# Side-chain requirements of a minibinder against a MIP18 family-like protein

The target is a MIP18 family-like domain-containing protein. The site considered here is built from loops and short helical segments, and combines aromatic and aliphatic side chains with threonines and acidic residues.

Target sequence: MSQLTEDVIREALKDVIDPELGYNIVDLGLIYGIDIKDDGVIDLVMTMTTPGCPATNYIKEGTYERLMALDGVKEANVNVVWSPPWDPSMMLDDAKRYFGFV

The binder is a helical miniprotein of 92 residues that meets this site mainly through its first and fifth helices.

Starting binder sequence: SRELLKAVLMAIIIVRGSPEAERELREILREYGIDAERFIELLRRIMRESERRGITLREAARRALREARAEGMFSERDFRRAMREYMRRRLQ

In silico complex, binder last:
């Protein structure tokens, strides 16, 4: 069994796909912060590529469900924020390559 | 092509993100010989069709690009080069 760490969480969240872009939310740079608390509580801060997008709830719920599927997670608080606004330069190298920027 | 579709999806996201991002994209498109007004209107049409029909941006874009390709609206190579330049300026 893996210990619950930020790396484990980020790897797991690669299963969550932005349906508009067809790419995982971690490499898109949508995860702003992860706070792992005692007793299996995760506080996650994330954003979306577009404010007010209909996919926002879909991605938020998918993120929540993926976190709750991890061993040792008892509670997940997924907080969607809009500041700082997301920008394509926030993407990690794999996503930049996938979208043809590099 | 798949590469064109990916670049168009990203251009849509850029345009939806802020008026400043859209203005910069327009300038770069013009530098690469692309009719920026016509291209941005294509992106807005894709967004409207996605919302109206309840389909993904990817599917709406695929449909619109089939028609735009037939009209010779822009060079795929020039557009992809414009998108690389857009990213380069933001990494400065």
């Amino acid at each position: 069994m893996s210990q619950l760490t930020e790396d484990v969480i980020r790897e797991a969240l690669k299963d969550v796909i932005d349906p508009e872009l067809g790419y995982n939310i971690v490499d898109l740079g949508l995860i702003y912060g992860i706070d792992i608390k005692d007793d299996g509580v995760i506080d996650l801060v994330m954003t979306m590529t577009t404010p007010g997008c209909p996919a926002t709830n879909y991605i938020k719920e998918g993120t929540y469900e993926r976190l709750m599927a991890l061993d040792g997670v008892k509670e997940a608080n997924v907080n969607v924020v809009w500041s700082p606004p997301w920008d394509p330069s926030m993407m990690l190298d794999d996503a930049k390559r996938y979208f043809g920027f590099v | 092509s798949r590469e064109l579709l990916k670049a168009v999806l990203m251009a849509i996201i850029i345009v939806r993100g802020s008026p400043e991002a859209e203005r910069e994209l327009r300038e770069i498109l013009r530098e690469y010989g692309i009719d920026a007004e016509r291209f941005i209107e294509l992106l807005r049409r894709i967004m409207r069709e996605s919302e109206r029909r309840g389909i993904t941006l990817r599917e709406a874009a695929r449909r619109a690009l089939r028609e735009a390709r037939a009209e010779g609206m822009f060079s795929e190579r020039d557009f992809r080069r414009a998108m690389r330049e857009y990213m380069r300026r933001r990494l400065q």

All structures and effects of mutations described here are computed, not measured. Each candidate is made by mutating the template, meaning the best binder so far, and is compared with it. The starting design is the first template.

## 1. Arg16Thr + Arg84Phe + Met87Trp

On binder helix 1, Arg16 forms a salt bridge with target Glu20 and rests against Thr50. On helix 5, Arg84 touches target Phe101, while Met87 touches target Pro88, Ser89 and Phe101. Replacing all three is predicted to diminish binding greatly. The binder can no longer be placed reliably, so contacts cannot show which mutation is responsible.

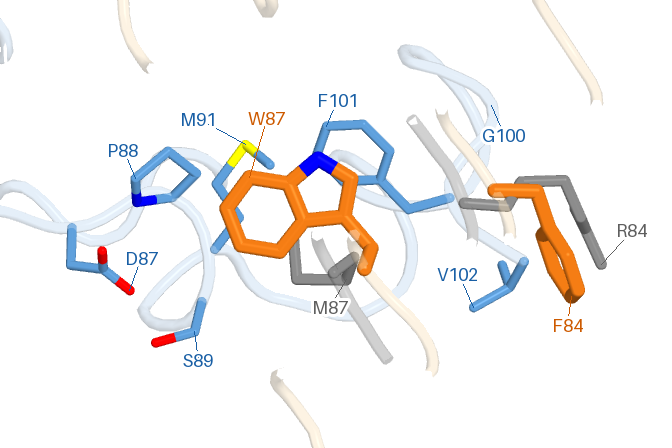
Met87Trp and Arg84Phe near target Pro88, Ser89 and Phe101, with old side chains in gray, new ones in orange and target residues in blue. Each close-up shows one of several predicted models, with close polar atoms joined by dashes; the text goes by what most predictions agree on, which may be fewer bonds.

## 2. Ile13Asn

Ile13, on helix 1, sits against target Leu21, Thr49 and Trp86. Asparagine here is predicted to diminish binding sharply. It hydrogen-bonds to target Thr49 and Thr50 and still touches Trp86, but loses Leu21. Although helix 5 also gains contacts with target Asp87 and Lys96, the new polar interactions probably fail to repay the cost of drawing an amide out of water into a partly hydrophobic site.

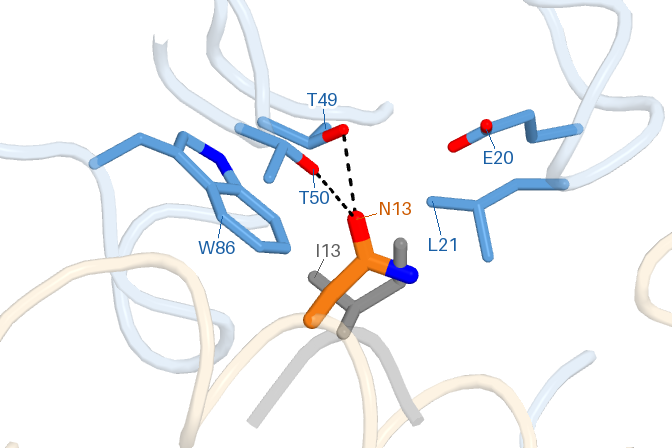
Ile13Asn with target Leu21, Thr49, Thr50 and Trp86.

## 3. Ile13His + Ile14Tyr + Arg90Thr

This candidate alters Ile13, which faces target Leu21, Thr49 and Trp86, and Ile14, which touches target Pro88. It also replaces Arg90 of helix 5, the salt-bridge partner of target Asp87. Predicted binding is greatly diminished, and no dependable arrangement of the complex emerges. Crowding by the new rings and loss of the charge pair are both plausible causes.

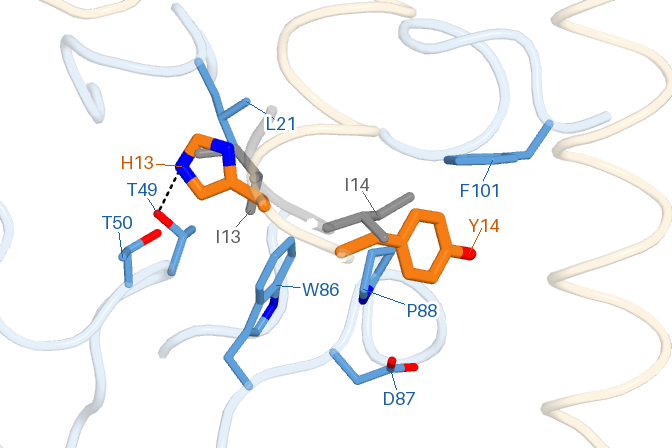
Ile13His and Ile14Tyr with target Leu21, Thr49, Trp86 and Pro88.

## 4. Met10Leu

From helix 1, Met10 reaches into a hydrophobic cluster of target Leu21, Pro88, Met91, Phe99 and Phe101. The change to leucine is predicted to diminish binding. Of that cluster, only Pro88 and Phe101 remain in contact, and binder Met87 also parts from target Ser89. Leucine is similar in volume but shorter and branched, so it probably cannot follow the path of the flexible methionine.

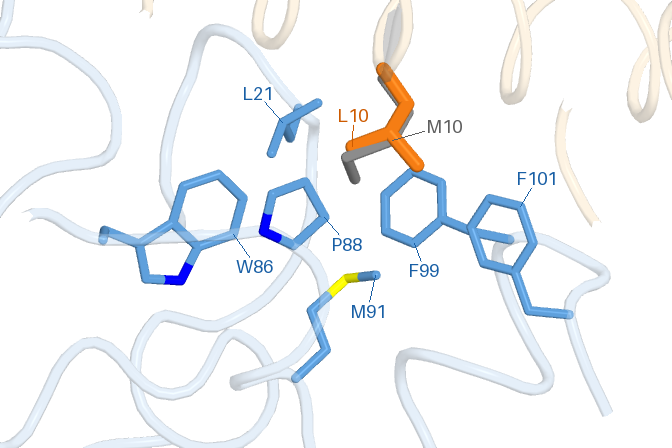
Met10Leu among target Leu21, Pro88, Met91, Phe99 and Phe101.

## 5. Arg84Tyr

Arg84 lies against target Phe101. With tyrosine in its place, binding is predicted to diminish. The new ring still meets Phe101, while binder Met87 loses target Ser89, perhaps because helix 5 shifts. An aromatic residue on the target does not necessarily call for an aromatic partner.

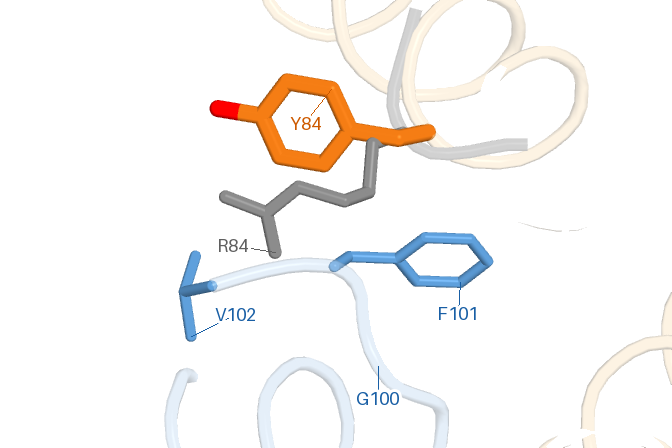
Arg84Tyr beside target Gly100, Phe101 and Val102.

## 6. Ile14Leu

Ile14 touches the ring of target Pro88. Its isomer leucine is predicted to leave binding essentially unchanged, and the template is kept. Leu14 preserves the proline contact, which suggests that either branching pattern serves. Elsewhere, binder Met10 loses target Pro88, binder Met87 loses target Ser89, and the salt bridge to target Asp87 opens, all without an evident net cost.

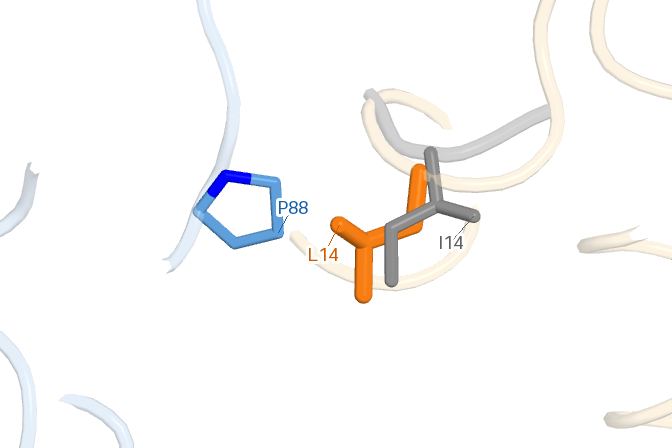
Ile14Leu beside target Pro88.

## 7. Met83Val

Met83, on helix 5, is another binder residue in contact with target Phe101. Shortening it to valine is predicted to diminish binding. Val83 only grazes the ring, and binder Met10, Arg84 and Met87 lose target Leu21, Phe101 and Ser89, respectively. The reach of methionine may help to hold Phe101 where the surrounding side chains fit well.

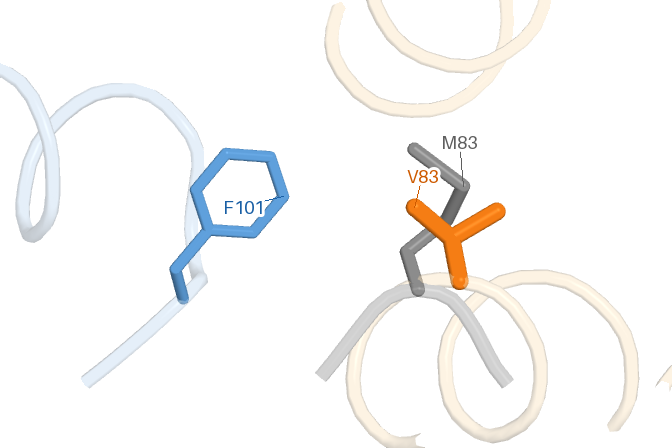
Met83Val beside target Phe101.

## 8. Ile14Ala

Here Ile14, the partner of target Pro88, is cut back to a methyl side chain. The mutation is predicted to diminish binding severely. Ala14 makes no lasting contact, and helix 5 loses some packing against target Ser89 and Phe101, although binder Arg2 and Leu9 newly reach target Tyr98 and Leu21. Since leucine is tolerated, position 14 appears to need enough aliphatic bulk to cover the proline.

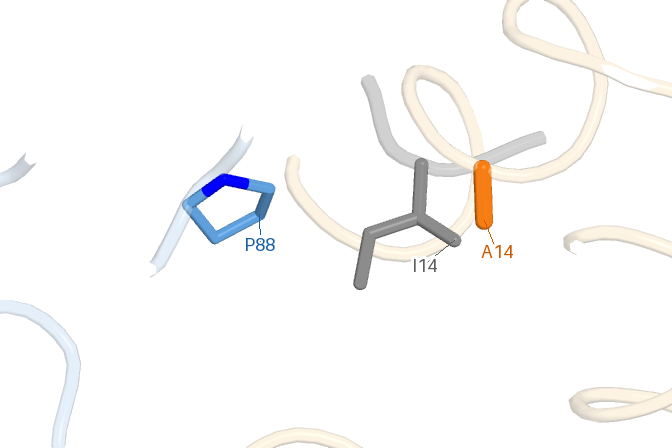
Ile14Ala beside target Pro88.

## 9. Ala7Gln

Ala7, on helix 1, has no persistent contact with the target. Glutamine is predicted to boost binding, and this candidate becomes the template.

Gln7 hydrogen-bonds to the backbone of target Phe99 and Gly100 and lies against Gly100. On helix 5, Arg84 gains a hydrogen bond to that glycine's backbone, Tyr86 gains one to target Asp87, and Met87 reaches target Lys96. The longer, polar side chain probably secures backbone groups that alanine cannot reach, without sacrificing a hydrophobic contact of its own.

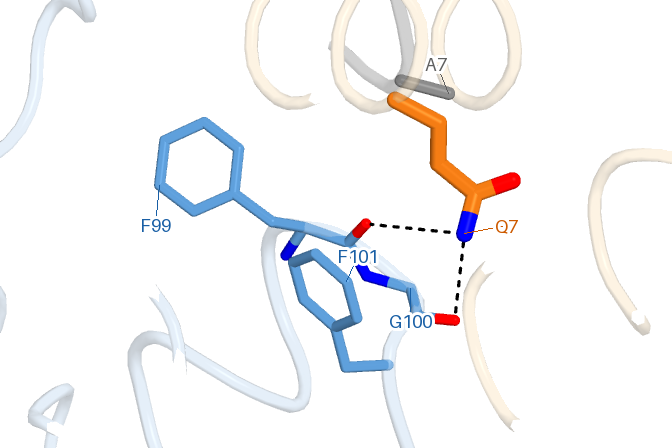
Ala7Gln with target Phe99, Gly100 and Phe101.

## 10. Met87Phe

In the new template, Met87 spans target Pro88, Ser89, Lys96 and Phe101. Predicted binding diminishes when it becomes phenylalanine. The ring retains only Pro88 and Phe101, while binder Ile14 loses target Pro88 and binder Tyr86 loses its bond to target Asp87. A rigid ring seems less able than methionine to conform to this surface.

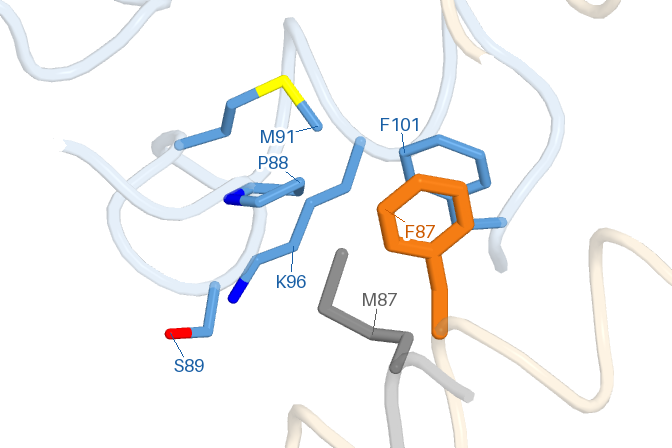
Met87Phe with target Pro88, Ser89, Lys96 and Phe101.

## 11. Arg2Glu + Lys6Arg + Ile13Val

All three mutations fall on helix 1. Arg2 has no stable target partner, Lys6 touches target Tyr98 and Phe99 and hydrogen-bonds to the Tyr98 backbone, and Ile13 in this template touches target Thr49 and Trp86. Together the mutations are predicted to boost binding, and they join Ala7Gln in the template.

Glu2 remains out of steady contact, and Arg6 reproduces the interactions of lysine. Val13 meets target Leu21 as well as Thr49 and Trp86. The smaller hydrophobic side chain may settle more snugly, but the gain cannot be assigned to any single mutation.

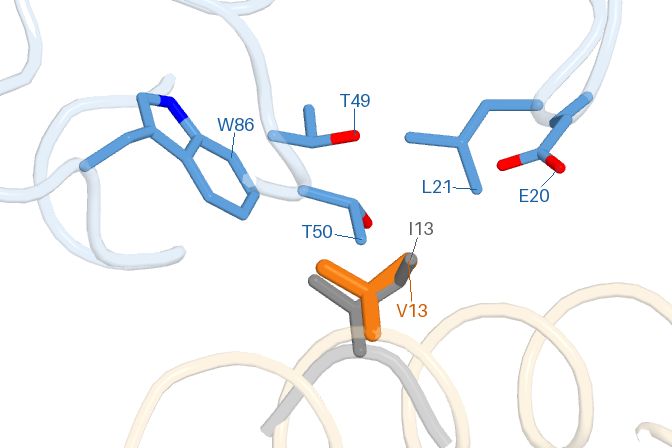
Ile13Val with target Leu21, Thr49 and Trp86.

## 12. Val13Tyr + Arg84Tyr + Tyr86Phe

Val13 nestles among target Leu21, Thr49 and Trp86. Binder Arg84 bonds to the backbone of target Gly100 and touches Phe101, while binder Tyr86 only skims target Asp87 and Pro88. The combination is predicted to diminish binding drastically, leaving no credible bound geometry. Tyrosine may be too large for position 13, though Arg84Tyr, unfavorable alone in candidate 5, may also contribute.

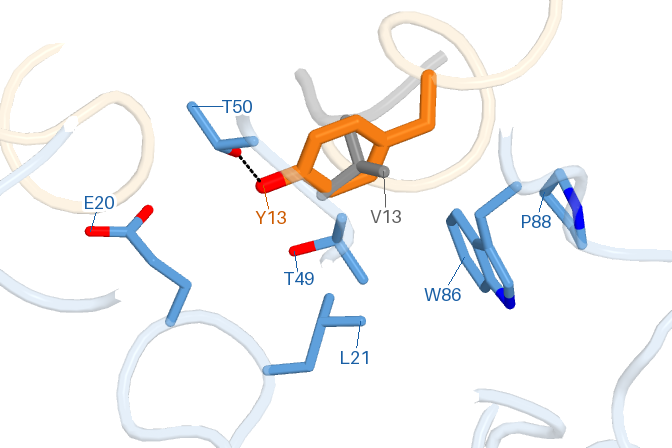
Val13Tyr with target Leu21, Thr49, Thr50 and Trp86.

## 13. Ser18Pro

Ser18 lies in a binder loop and makes no regular contact with the target. Proline has no appreciable effect on predicted binding and is not carried forward. It just brushes target Pro85, so the position is probably too peripheral to matter much.

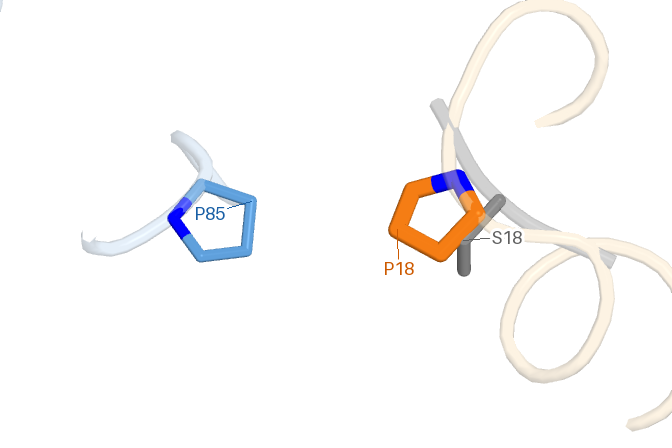
Ser18Pro near target Pro85.

## 14. Arg16Met + Arg90His + Leu91Met

Arg16 and Arg90 form salt bridges with target Glu20 and Asp87, respectively, and binder Leu91 touches target Ser89. These replacements are predicted to diminish binding by a wide margin. Both bridges disappear: Met16 keeps only the packing against target Thr50, while His90 and Met91 scarcely reach target Ser89 and Lys96.

Binder Val13 also trades target Thr49 for Thr50, and binder Ile14 leaves target Pro88. A new backbone hydrogen bond from binder Leu57 to target Glu20 does not compensate. Lost charge pairing is a likely cause, although neither arginine is tested alone.

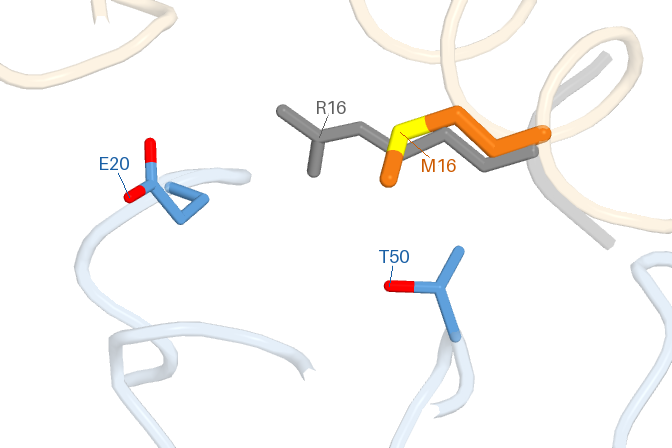
Arg16Met with target Glu20 and Thr50.

## 15. Met73Ile

Met73 occupies a binder loop with no sustained target contact. Binding is predicted to stay about the same with isoleucine, and the template stands. The new side chain likewise finds no partner, consistent with a position outside the interface.

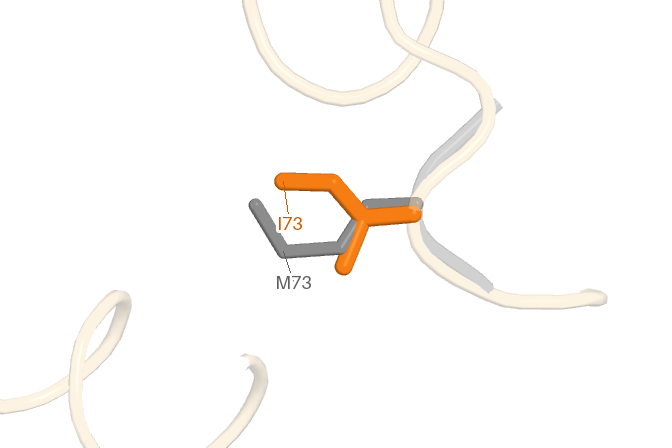
Met73Ile, with no target residue near enough to be drawn.

## 16. Leu9Phe

Leu9, on helix 1, makes only glancing contact with target Glu20 and Leu21. Phenylalanine is predicted to diminish binding greatly. Its own contacts are equally marginal, but binder Val13 loses target Leu21. The larger ring may disturb neighboring packing, although the contacts do not explain so large an effect.

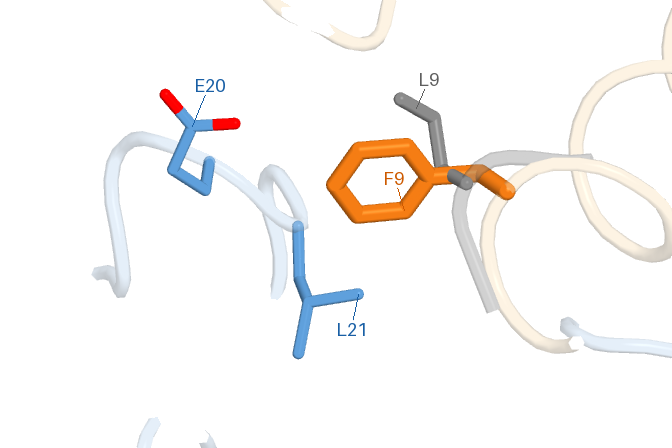
Leu9Phe near target Glu20 and Leu21.

## 17. Arg6Tyr + Met10Leu + Met87Leu

Arg6 lies along target Tyr98 and Phe99 and bonds to the Tyr98 backbone. Binder Met10 fills the target's hydrophobic cluster, here including Trp86, and binder Met87 covers target Pro88, Ser89, Lys96 and Phe101. Predicted binding diminishes steeply with these mutations, and the position of the binder becomes uncertain. Met10Leu, unfavorable alone in candidate 4, probably contributes, but the share of each mutation is unknown.

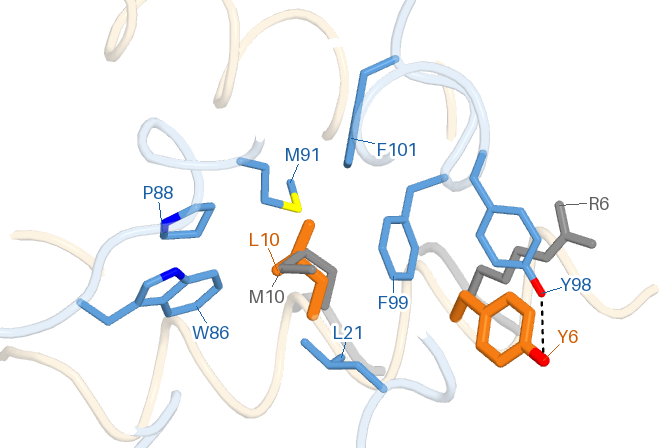
Met10Leu and Arg6Tyr with target Leu21, Trp86, Met91, Tyr98, Phe99 and Phe101.

## The resulting design and what the target favors

The best design overall is candidate 11, which carries Arg2Glu + Lys6Arg + Ala7Gln + Ile13Val. It is predicted to bind far better than the starting design, and its interface is modelled with confidence.

Final binder sequence: SEELLRQVLMAIVIVRGSPEAERELREILREYGIDAERFIELLRRIMRESERRGITLREAARRALREARAEGMFSERDFRRAMREYMRRRLQ

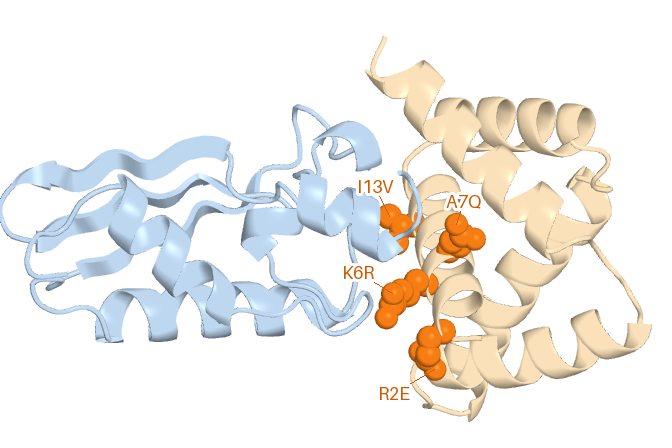
The whole final complex, with the target in pale blue, the binder in pale orange and side chains that differ from the start as orange spheres.

The predictions favor a closely fitted, nonaromatic hydrophobic core on binder helices 1 and 5. Methionine suits position 10, where it reaches into the cluster around target Leu21, Met91 and Phe99, and positions 83 and 87, beside target Phe101. Position 13 favors valine or isoleucine against target Thr49 and Trp86, and position 14 isoleucine or leucine over target Pro88.

Around this core, the predictions favor long polar side chains. Glutamine at position 7, the only gain traced to a single mutation, joins binder Arg84 in bonding to the backbone of target Gly100. Arginine or lysine at position 6 engages target Tyr98, and arginines at 16 and 90 pair with target Glu20 and Asp87.

The changes to avoid, on the same computed evidence, are a polar residue at 13, a very small one at 14, branched or aromatic substitutes for the interface methionines, and aromatic rings at 9 or 84. Combinations that replace the salt-bridging arginines also fare poorly.